# Designing an antibody Fv against the RecR Toprim domain

The target is the Toprim domain of recombination protein RecR from Shewanella loihica: DLICVVETPADVLAIEAGGHFSGRYFVLLGHLSPLDGVGPDELGLSLLETHLASGEVSELILATNPTVEGDATAHFIADMAKQHEVNVSRIAHGVP

The starting binder is an antibody Fv: VH: QVQLQQSGPRLVRPSQTLSLTCAISGDSVTSKWIAWSWIRQSPSRGLEWLGRTRYSLKWFNDYAVSVKSRITVNPDTSRNQFTLQLNSVTPEDTALYYCAREGGGGLFPEPAYWGQGTLVTVSS VL: QSALTQPASVSGSPGQSITISCTGTSSDIGGSNRVSWYQQHPDKAPKVLLYDVSSRPSGVSSRFSGSKSGNTASLTISGLQAEDQADYHCSSYASNGKWVFGGGTKLTVL

Backbone model:
């Protein structure tokens, strides 16, 4: 199974408009932000980790925004996924 | 308030094993999203990250390539601490050793909380 | 040898601005790699000044700012003050998931 991780529902719409992605989405509704008190639990990463640990996810596509915060969030999630032996790729918006 | 208290010998002979302990208060060694690491500092090499242990459904370890063959970082959940074991030391391992909590403020893996430091001399 | 290159020392007068560089490679500074800066006073453990290139933790003065271009990250200290005299270390969360540090820079405030 393929999971694409995005920050917002609008990101889902942008990727769907490209018409080439057929996997599932995980919508963070944000990014890691110490100043705003947004940590891994606030982004639902415990739930994402249970999916990664299940063995049902073959690839995780990280499509967070190309900002410092989005890249940091992607890096955090990539480390988590690699520990569960899930293949990870990092992409710009709209191009899985 | 997170505090890290280090203990262990300050003099180790060459070829022996360097062992240091870091006791944690104000947090748990099994805390989600947190890693527990060792970093050393010497005049010739500056700060040098050695490795980490973290708990996420099971234990994971990562070690710096330079010490990977000699290092073990072990958690101890019953005492809420973690240890450094560095085998086969040489005088080049003489350094100020710090334990640290990666994940300052709980959000990113930066080593943000540090122990007081332990100067370990490797000499015959 | 440290993985990241910093100048060994820099100096400035009170009120001036100074910049400390930290140069690595595309696998440790470049791209999307996170960069942090630490301040270390004598006989003290390092303290985080900046994380994620330019973000400041609570309690860190806005006089400290950071940027990154290509394989070089920069720490700028504006309005230099006597208490800024310390060692400064850069670090990066490299693409292999391991932290690397620069060799450190001694800042002298004249």
């Amino acid at each position: 199974d393929l999971i694409c991780v995005v920050e917002t529902p609008a990101d889902v719409l942008a990727i769907e408009a490209g018409g080439h992605f057929s996997g599932r989405y995980f919508v963070l509704l944000g990014h890691l932000s110490p100043l705003d008190g947004v940590g891994p639990d606030e982004l639902g990463l415990s739930l994402l980790e249970t999916h990664l640990a299940s063995g049902e996810v073959s690839e995780l596509i990280l499509a967070t925004n190309p900002t410092v915060e989005g890249d940091a969030t992607a890096h955090f999630i990539a480390d988590m996924a690699k520990q569960h032996e899930v293949n990870v790729s990092r992409i710009a918006h709209g191009v899985p | 308030q997170v505090q890290l208290q280090q203990s262990g010998p300050r003099l180790v002979r060459p070829s022996q094993t360097l062992s240091l302990t870091c006791a944690i208060s104000g947090d748990s060694v099994t805390s989600k999203w947190i890693a527990w690491s060792w970093i050393r500092q010497s005049p010739s090499r500056g700060l040098e990250w050695l490795g980490r242990t973290r708990y996420s459904l099971k234990w994971f370890n990562d070690y710096a390539v330079s010490v990977k063959s000699r290092i073990t970082v072990n958690p101890d959940t019953s005492r809420n601490q973690f240890t450094l074991q560095l085998n086969s030391v040489t005088p080049e391992d003489t350094a100020l050793y710090y334990c640290a909590r990666e994940g300052g403020g709980g959000l990113f893996p930066e080593p943000a909380y540090w122990g007081q430091g332990t100067l370990v001399t490797v000499s015959s | 040898q440290s993985a990241l290159t910093q100048p060994a020392s820099v100096s400035g007068s009170p009120g001036q601005s100074i910049t400390i560089s930290c140069t690595g490679t595309s696998s440790d500074i470049g791209g999307s790699n996170r960069v942090s800066w630490y301040q270390q006073h004598p006989d003290k453990a390092p303290k985080v000044l900046l994380y994620d290139v330019s973000s400041r933790p609570s309690g860190v003065s806005s006089r400290f700012s950071g940027s990154k271009s290509g394989n070089t990250a920069s720490l700028t200290i504006s309005g230099l003050q006597a208490e800024d005299q310390a060692d400064y270390h850069c670090s990066s969360y490299a693409s292999n998931g391991k932290w690397v540090f620069g060799g450190g820079t001694k800042l002298t405030v004249l």

Numbering runs sequentially along each chain and follows no antibody scheme. Binder residues are marked VH or VL, and all others belong to the target. Every structure and binding effect here is computed, not measured.

The site is mostly helical. At the start, VH Trp33 lies against a largely hydrophobic patch that includes the target's Pro40, Leu45, Phe76 and Met80. VH Lys32 and VH Ser56 meet the acidic Glu49, VL Tyr93 meets Asp79, and VH Leu107 rests on Pro34 and the loop that follows it. Each step makes one or more replacements in the working design, the best one so far.

## CDR-H2 and the polar side of the site

VH Arg54, in CDR-H2, only grazes the target's Gln83. Would VH R54Y strengthen the binder's grip?

No, the predicted grip is far weaker, and the replacement is dropped. The variant has no reliable placement on the target, so contacts cannot explain the loss. A rigid, neutral ring may suit this spot near Asp79 less well than a flexible, positive side chain.

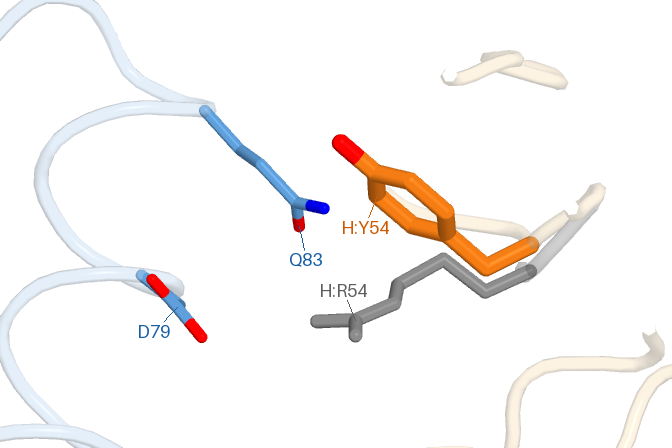
VH R54Y is overlaid on the earlier design's pose, with the old side chain in gray, the new one in orange, and target Asp79 and Gln83 in blue. In every panel, a dashed line is a polar contact in that particular model; the text counts only contacts that most of the models share.

VH Ser56 hydrogen-bonds to Glu49, while VL Ala94 has no lasting contact with the target. Does binding go down after VH S56H/VL A94L?

Yes, it is predicted to go down, so the starting design stays. No bound arrangement emerges with confidence. Histidine may be unable to reproduce the small hydroxyl's bond, but the larger leucine could also be responsible.

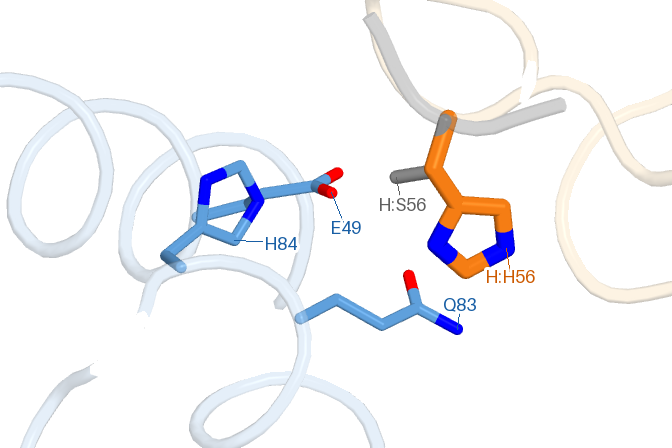
VH S56H is shown with target Glu49, Gln83 and His84.

VL Tyr93, in CDR-L3, hydrogen-bonds to Asp79. Is it true or false that VL Y93R would boost affinity?

False; computed affinity stays about level, and tyrosine is retained. Arginine forms a salt bridge with the same aspartate. The likely lesson is that either long side chain can deliver a hydrogen-bond donor to the carboxylate.

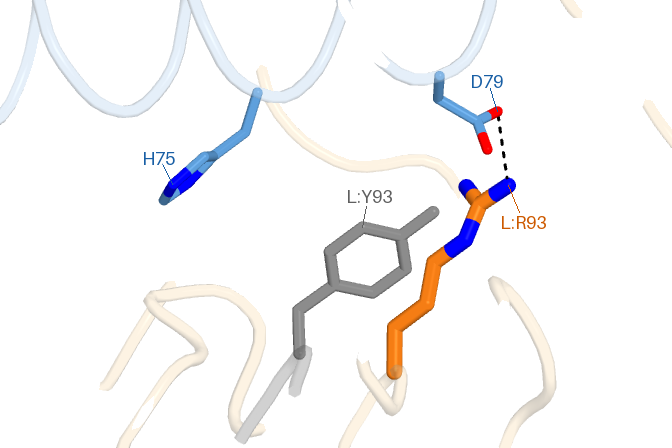
VL Y93R is shown with target His75 and Asp79.

## CDR-H1, CDR-H2 and their neighbors

VH Trp33, in CDR-H1, contacts Pro40, Leu45, Ser46, Phe76 and Met80, and hydrogen-bonds to Asp41. Is it true that VH W33V would impair recognition?

True, modelled recognition is severely impaired, and tryptophan stays. The variant cannot be placed with confidence. Valine is hydrophobic, but it is probably too small to cover this patch, and its side chain cannot donate a hydrogen bond.

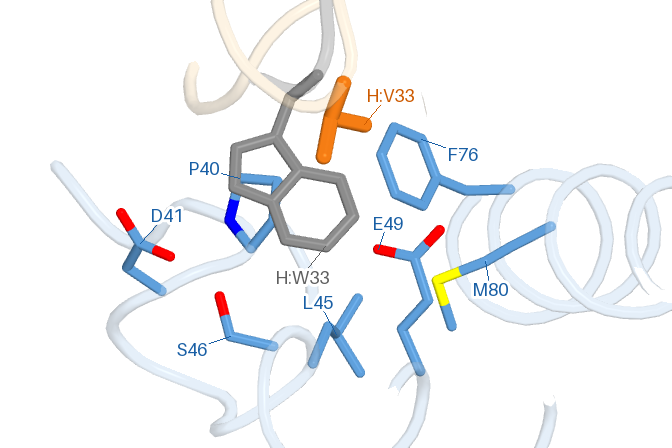
VH W33V is overlaid on the earlier pose among target Pro40, Asp41, Leu45, Ser46, Glu49, Phe76 and Met80.

VH Arg54 still makes only its glancing contact with Gln83. Would VH R54K tighten the hold on the target?

Yes, predicted binding strengthens, and VH R54K enters the working design. Lysine also just brushes Gln83, but VL Arg34 gains a salt bridge with Asp79. Unlike tyrosine, lysine keeps the charge and flexibility, and its smaller tip may let neighboring loops settle more favorably.

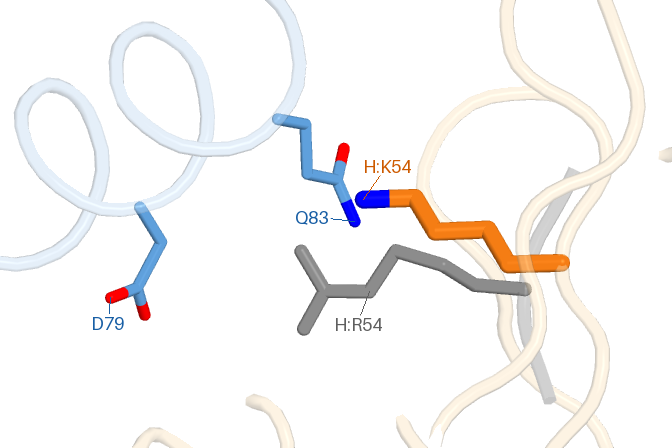
VH R54K is shown with target Asp79 and Gln83.

VH Ser56 bonds to Glu49, and VL Arg34 now lies against His75 while pairing with Asp79. Does binding fall after VH S56Y/VL R34S?

Yes, it is expected to fall steeply, and the pair is discarded. There is no dependable model of the complex. Crowding near Glu49 and removal of the salt bridge are both plausible causes, which this step cannot separate.

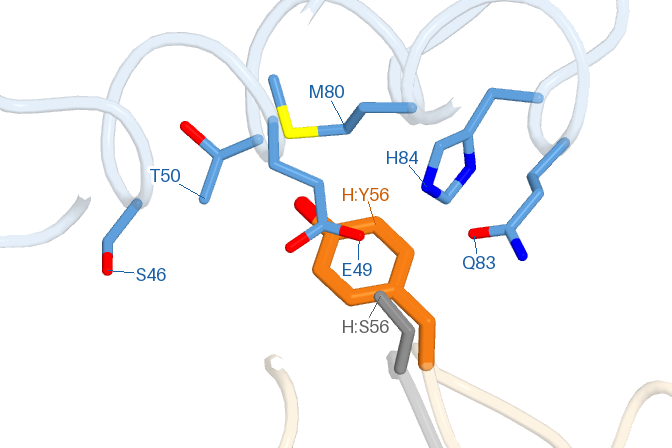
VH S56Y is overlaid on the earlier pose near target Ser46, Glu49, Thr50, Met80, Gln83 and His84.

VH Ala35, in CDR-H1, makes no consistent contact with the target. True or false, would VH A35S raise affinity?

False; predicted affinity hardly moves, and alanine remains. Serine does not engage the target either, so its added hydroxyl presumably finds no partner across the interface.

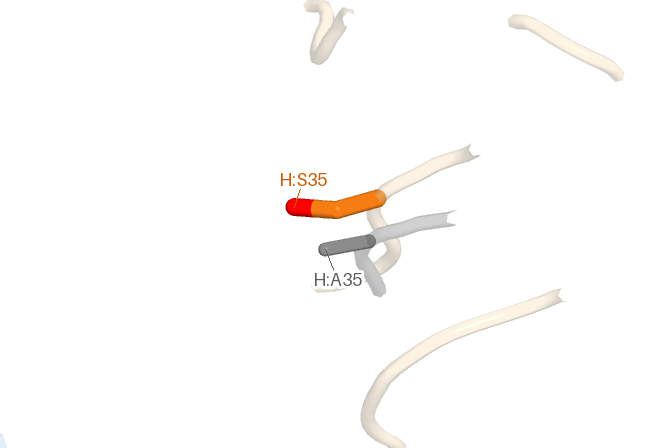
VH A35S is shown with no target residue close enough to draw.

## CDR-H3 and the VL loops

VH Phe108 has no stable target contact at this stage, whereas VL Arg34 touches His75 and pairs with Asp79. Is it true that VH F108I/VL R34A would harm recognition?

Not true; computed recognition holds roughly steady, and the working design is unchanged. VL Ala34 loses the arginine's contacts, while VH Ile108 reaches His75 and VH Trp33 adds packing against Asp41. Either the salt bridge contributes little or the new packing offsets its loss.

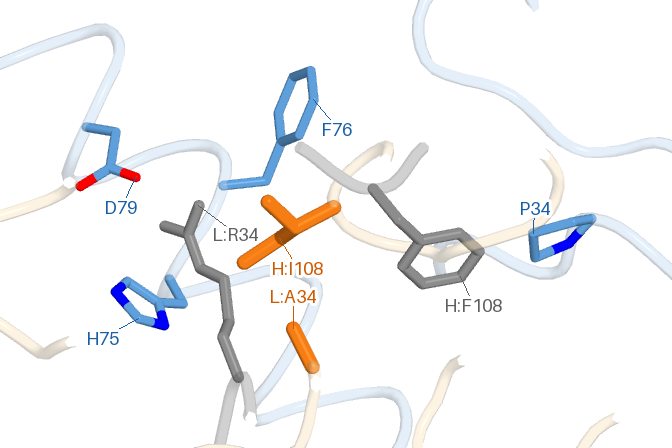
VL R34A and VH F108I are shown with target Pro34, His75, Phe76 and Asp79.

Neither VH Pro111 in CDR-H3 nor VL Trp99 in CDR-L3 stays in contact with the target. Would VH P111F/VL W99Y strengthen the grip?

Yes, the predicted grip is far stronger, and both replacements join VH R54K in the working design. Neither new ring makes a steady target contact. Instead, packing appears elsewhere: VH Trp33 against Asp41, VH Leu57 against Thr50, and VH Leu107 against Gly37. The pair may reshape the support beneath the binding loops, though neither replacement can be credited alone.

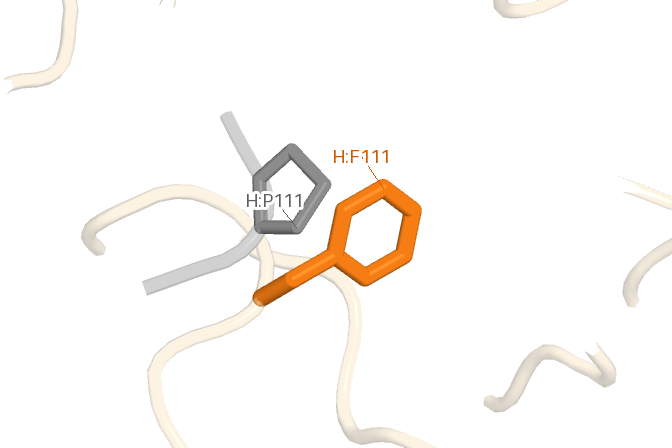
VH P111F is shown with no target residue near enough to appear.

## The hydrophobic patch and its rim

VH Trp33 now spans Pro40, Asp41, Leu45, Ser46, Phe76 and Met80, keeping its hydrogen bond to Asp41. Does binding drop after VH W33K?

Yes, modelled binding drops sharply, and lysine is rejected. No trustworthy bound structure results. Although acidic residues lie nearby, a thin, charged chain probably cannot substitute for a broad ring on this nonpolar surface.

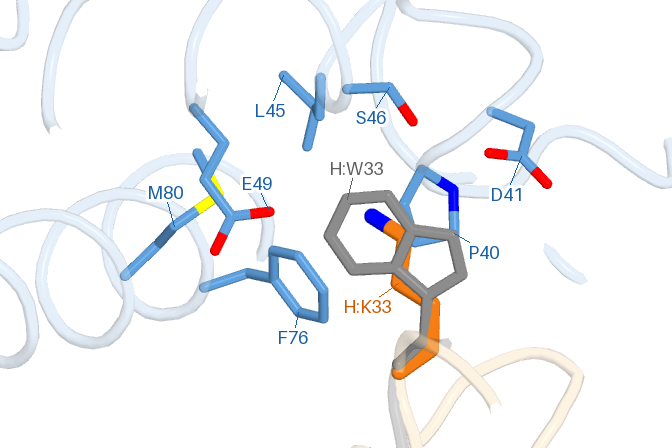
VH W33K is overlaid on the earlier pose among target Pro40, Asp41, Leu45, Ser46, Glu49, Phe76 and Met80.

VL Tyr93 both leans on Asp79 and hydrogen-bonds to it. Is it true or false that VL Y93N would increase affinity?

False; predicted affinity is much lower, so tyrosine stays. Asparagine only skims His75 and Asp79. Since arginine is tolerated here, polarity alone seems insufficient without the length to reach the carboxylate.

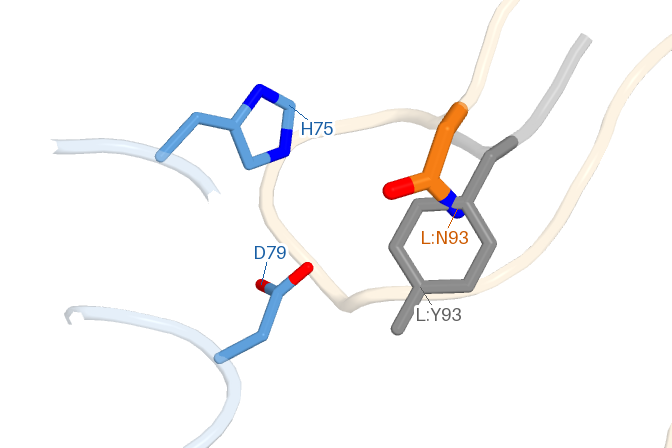
VL Y93N is shown with target His75 and Asp79.

VH Phe60 rests against Gln83 and His84, and VH Phe108 now sits on Pro40. Is it true that VH F60R/F108G would impair recognition?

True, recognition is expected to suffer greatly, and neither replacement is kept. VH Arg60 contacts Gln83 and bonds to its backbone but leaves His84, while VH Gly108 merely brushes Pro34. VH Leu107 picks up Pro40 and Phe76, yet VH Lys32, VH Trp33 and VH Leu57 lose packing against Ser46, Asp41 and Thr50, respectively. The new contacts apparently cannot repay the removal of both rings.

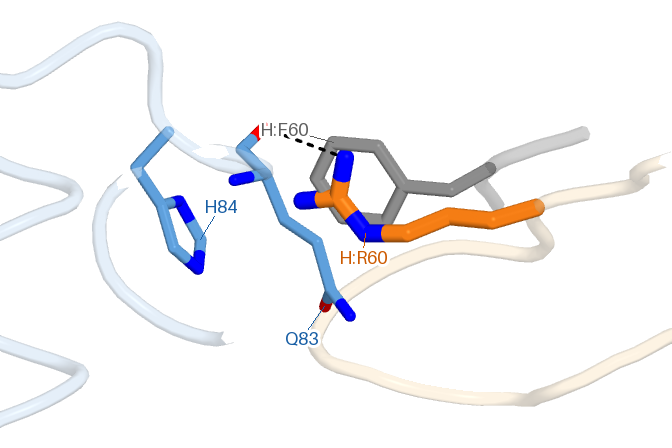
VH F60R is shown with target Gln83 and His84.

VH Trp33 covers the hydrophobic patch, while VH Gly104 in CDR-H3 scarcely reaches Phe76. Would VH W33Y/G104F firm up the grip?

No, the computed grip is far weaker, and the pair is set aside. VH Tyr33 retains Pro40, Asp41 and Phe76 and hydrogen-bonds to Asp41 and Ser46, but no longer covers Leu45 or Met80. VH Phe104 meets Phe76 and Asp79. VH Lys32 switches its salt bridge from Glu49 to Asp41, VH Lys54 bonds to Gln83, and VH Leu107 leaves Gly37. Reduced hydrophobic coverage or a displaced CDR-H3 could each outweigh the added polar bonds.

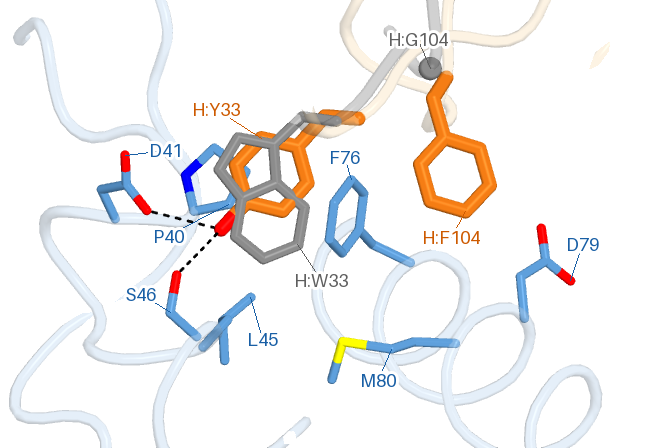
VH W33Y/G104F is shown with target Pro40, Asp41, Leu45, Ser46, Phe76, Asp79 and Met80.

## The target's loop and the outer contacts

VH Leu107 lies along Pro34, Gly37, Val38 and Gly39, and VL Tyr93 holds Asp79. Does binding decline after VH L107A/VL Y93I?

Yes, a large decline is predicted, and the working design stands. VH Ala107 keeps only a faint touch on Pro34, and VL Ile93 has no persistent contact. The pair strips packing from one area and a hydrogen bond from another, so both replacements may contribute.

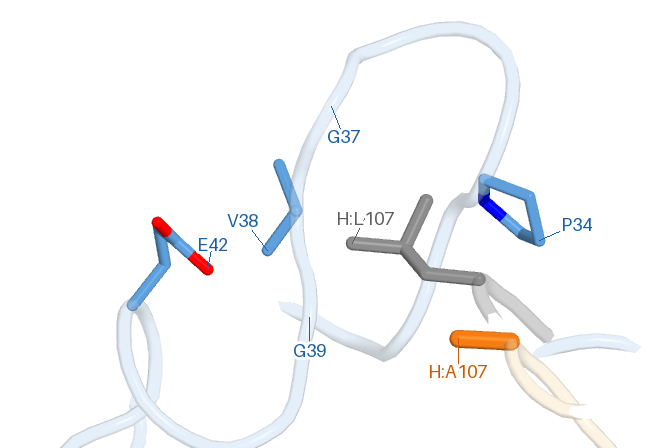
VH L107A is shown with target Pro34, Gly37, Val38, Gly39 and Glu42.

VL Asn33, in CDR-L1, sits against His75. True or false, would VL N33G boost affinity?

False; modelled affinity falls a long way, and asparagine is kept. Glycine loses His75. Farther off, VH Leu107 moves from Pro34, Gly37 and Gly39 to the target's Leu32, while VH Phe108 picks up Pro34. This suggests that the asparagine helps orient the whole Fv.

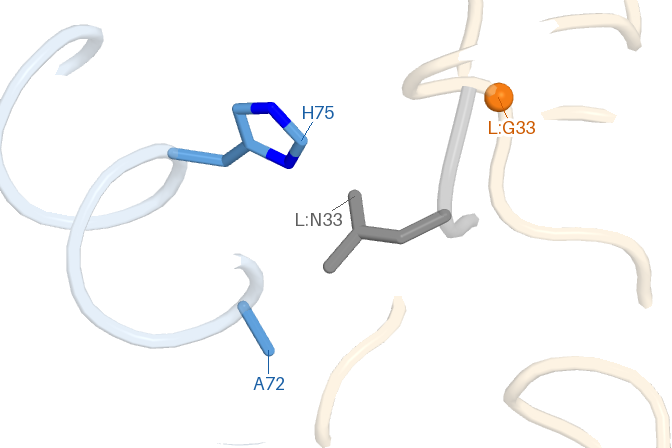
VL N33G is shown with target Ala72 and His75.

VH Ser56 hydrogen-bonds to Glu49, and VH Phe60 covers Gln83 and His84. Is it true that VH S56T/F60L would weaken recognition?

True, predicted recognition is much poorer, so neither carries forward. VH Thr56 touches Glu49 without the hydrogen bond, VH Leu60 hardly reaches Gln83, and VH Leu107 loses Gly37. Both replacements are chemically conservative, so exact shape probably matters at one or both positions.

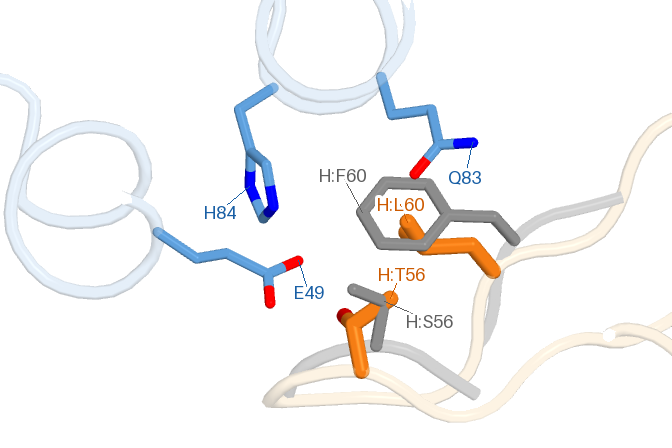
VH S56T/F60L is shown with target Glu49, Gln83 and His84.

VH Gly104 makes only marginal contact with Phe76. Would VH G104P strengthen the hold on the target?

No, the hold is predicted to weaken, and glycine stays. Proline does settle against Phe76, but VH Leu107 trades Gly37 and Gly39 for Leu32 and Ala72, VH Phe108 gains Pro34, and VL Asn33 loses His75. Glycine's backbone freedom may be what lets CDR-H3 fit the target's loop.

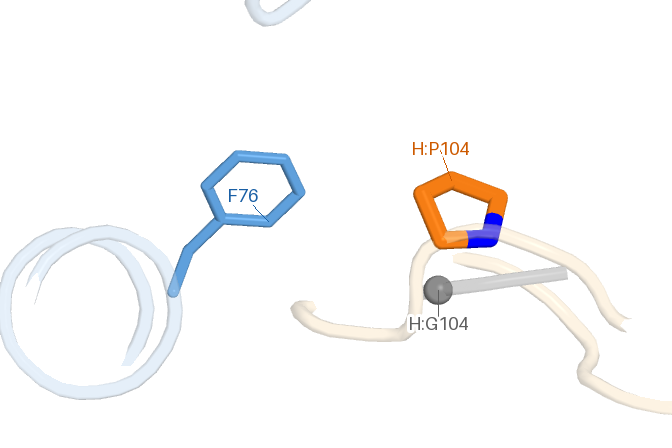
VH G104P is shown with target Phe76.

## The whole interface

The best design overall carries VH R54K/P111F and VL W99Y. It is predicted to bind far better than the starting design, with moderate confidence in the modelled interface.

Its sequence is: VH: QVQLQQSGPRLVRPSQTLSLTCAISGDSVTSKWIAWSWIRQSPSRGLEWLGRTKYSLKWFNDYAVSVKSRITVNPDTSRNQFTLQLNSVTPEDTALYYCAREGGGGLFPEFAYWGQGTLVTVSS VL: QSALTQPASVSGSPGQSITISCTGTSSDIGGSNRVSWYQQHPDKAPKVLLYDVSSRPSGVSSRFSGSKSGNTASLTISGLQAEDQADYHCSSYASNGKYVFGGGTKLTVL

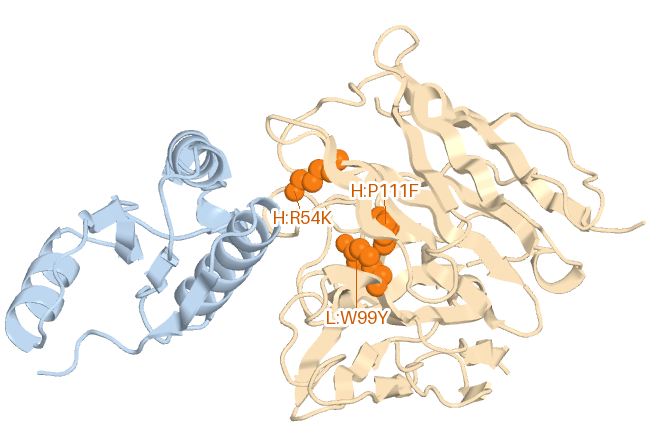
The final complex has the target in pale blue and the binder in pale orange, with side chains that differ from the start as orange spheres.

The predictions favor tryptophan at VH 33, where a broad ring covers Pro40, Leu45, Phe76 and Met80 while bonding to Asp41. They also favor a long hydrogen-bond donor at VL 93 for Asp79, asparagine at VL 33 against His75, lysine at VH 54 and flexible glycine at VH 104.

Around Glu49, the favored model places positive VH Lys32, the small hydroxyl of VH Ser56 and nonpolar VH Leu57. VH Phe60 covers Gln83 and His84, VH Leu107 follows the target's loop, and VH Phe108 meets Pro40. These assignments are less certain because they rest on contacts or paired replacements. Away from direct contact, VH Phe111 and VL Tyr99 are favored together.

The predictions argue against small or charged side chains on the hydrophobic patch, tyrosine at VH 54, a short partner for Asp79 at VL 93, and probably extra bulk at VH 56. They also disfavor new contacts that come at the cost of pulling VH Leu107 off the target's loop.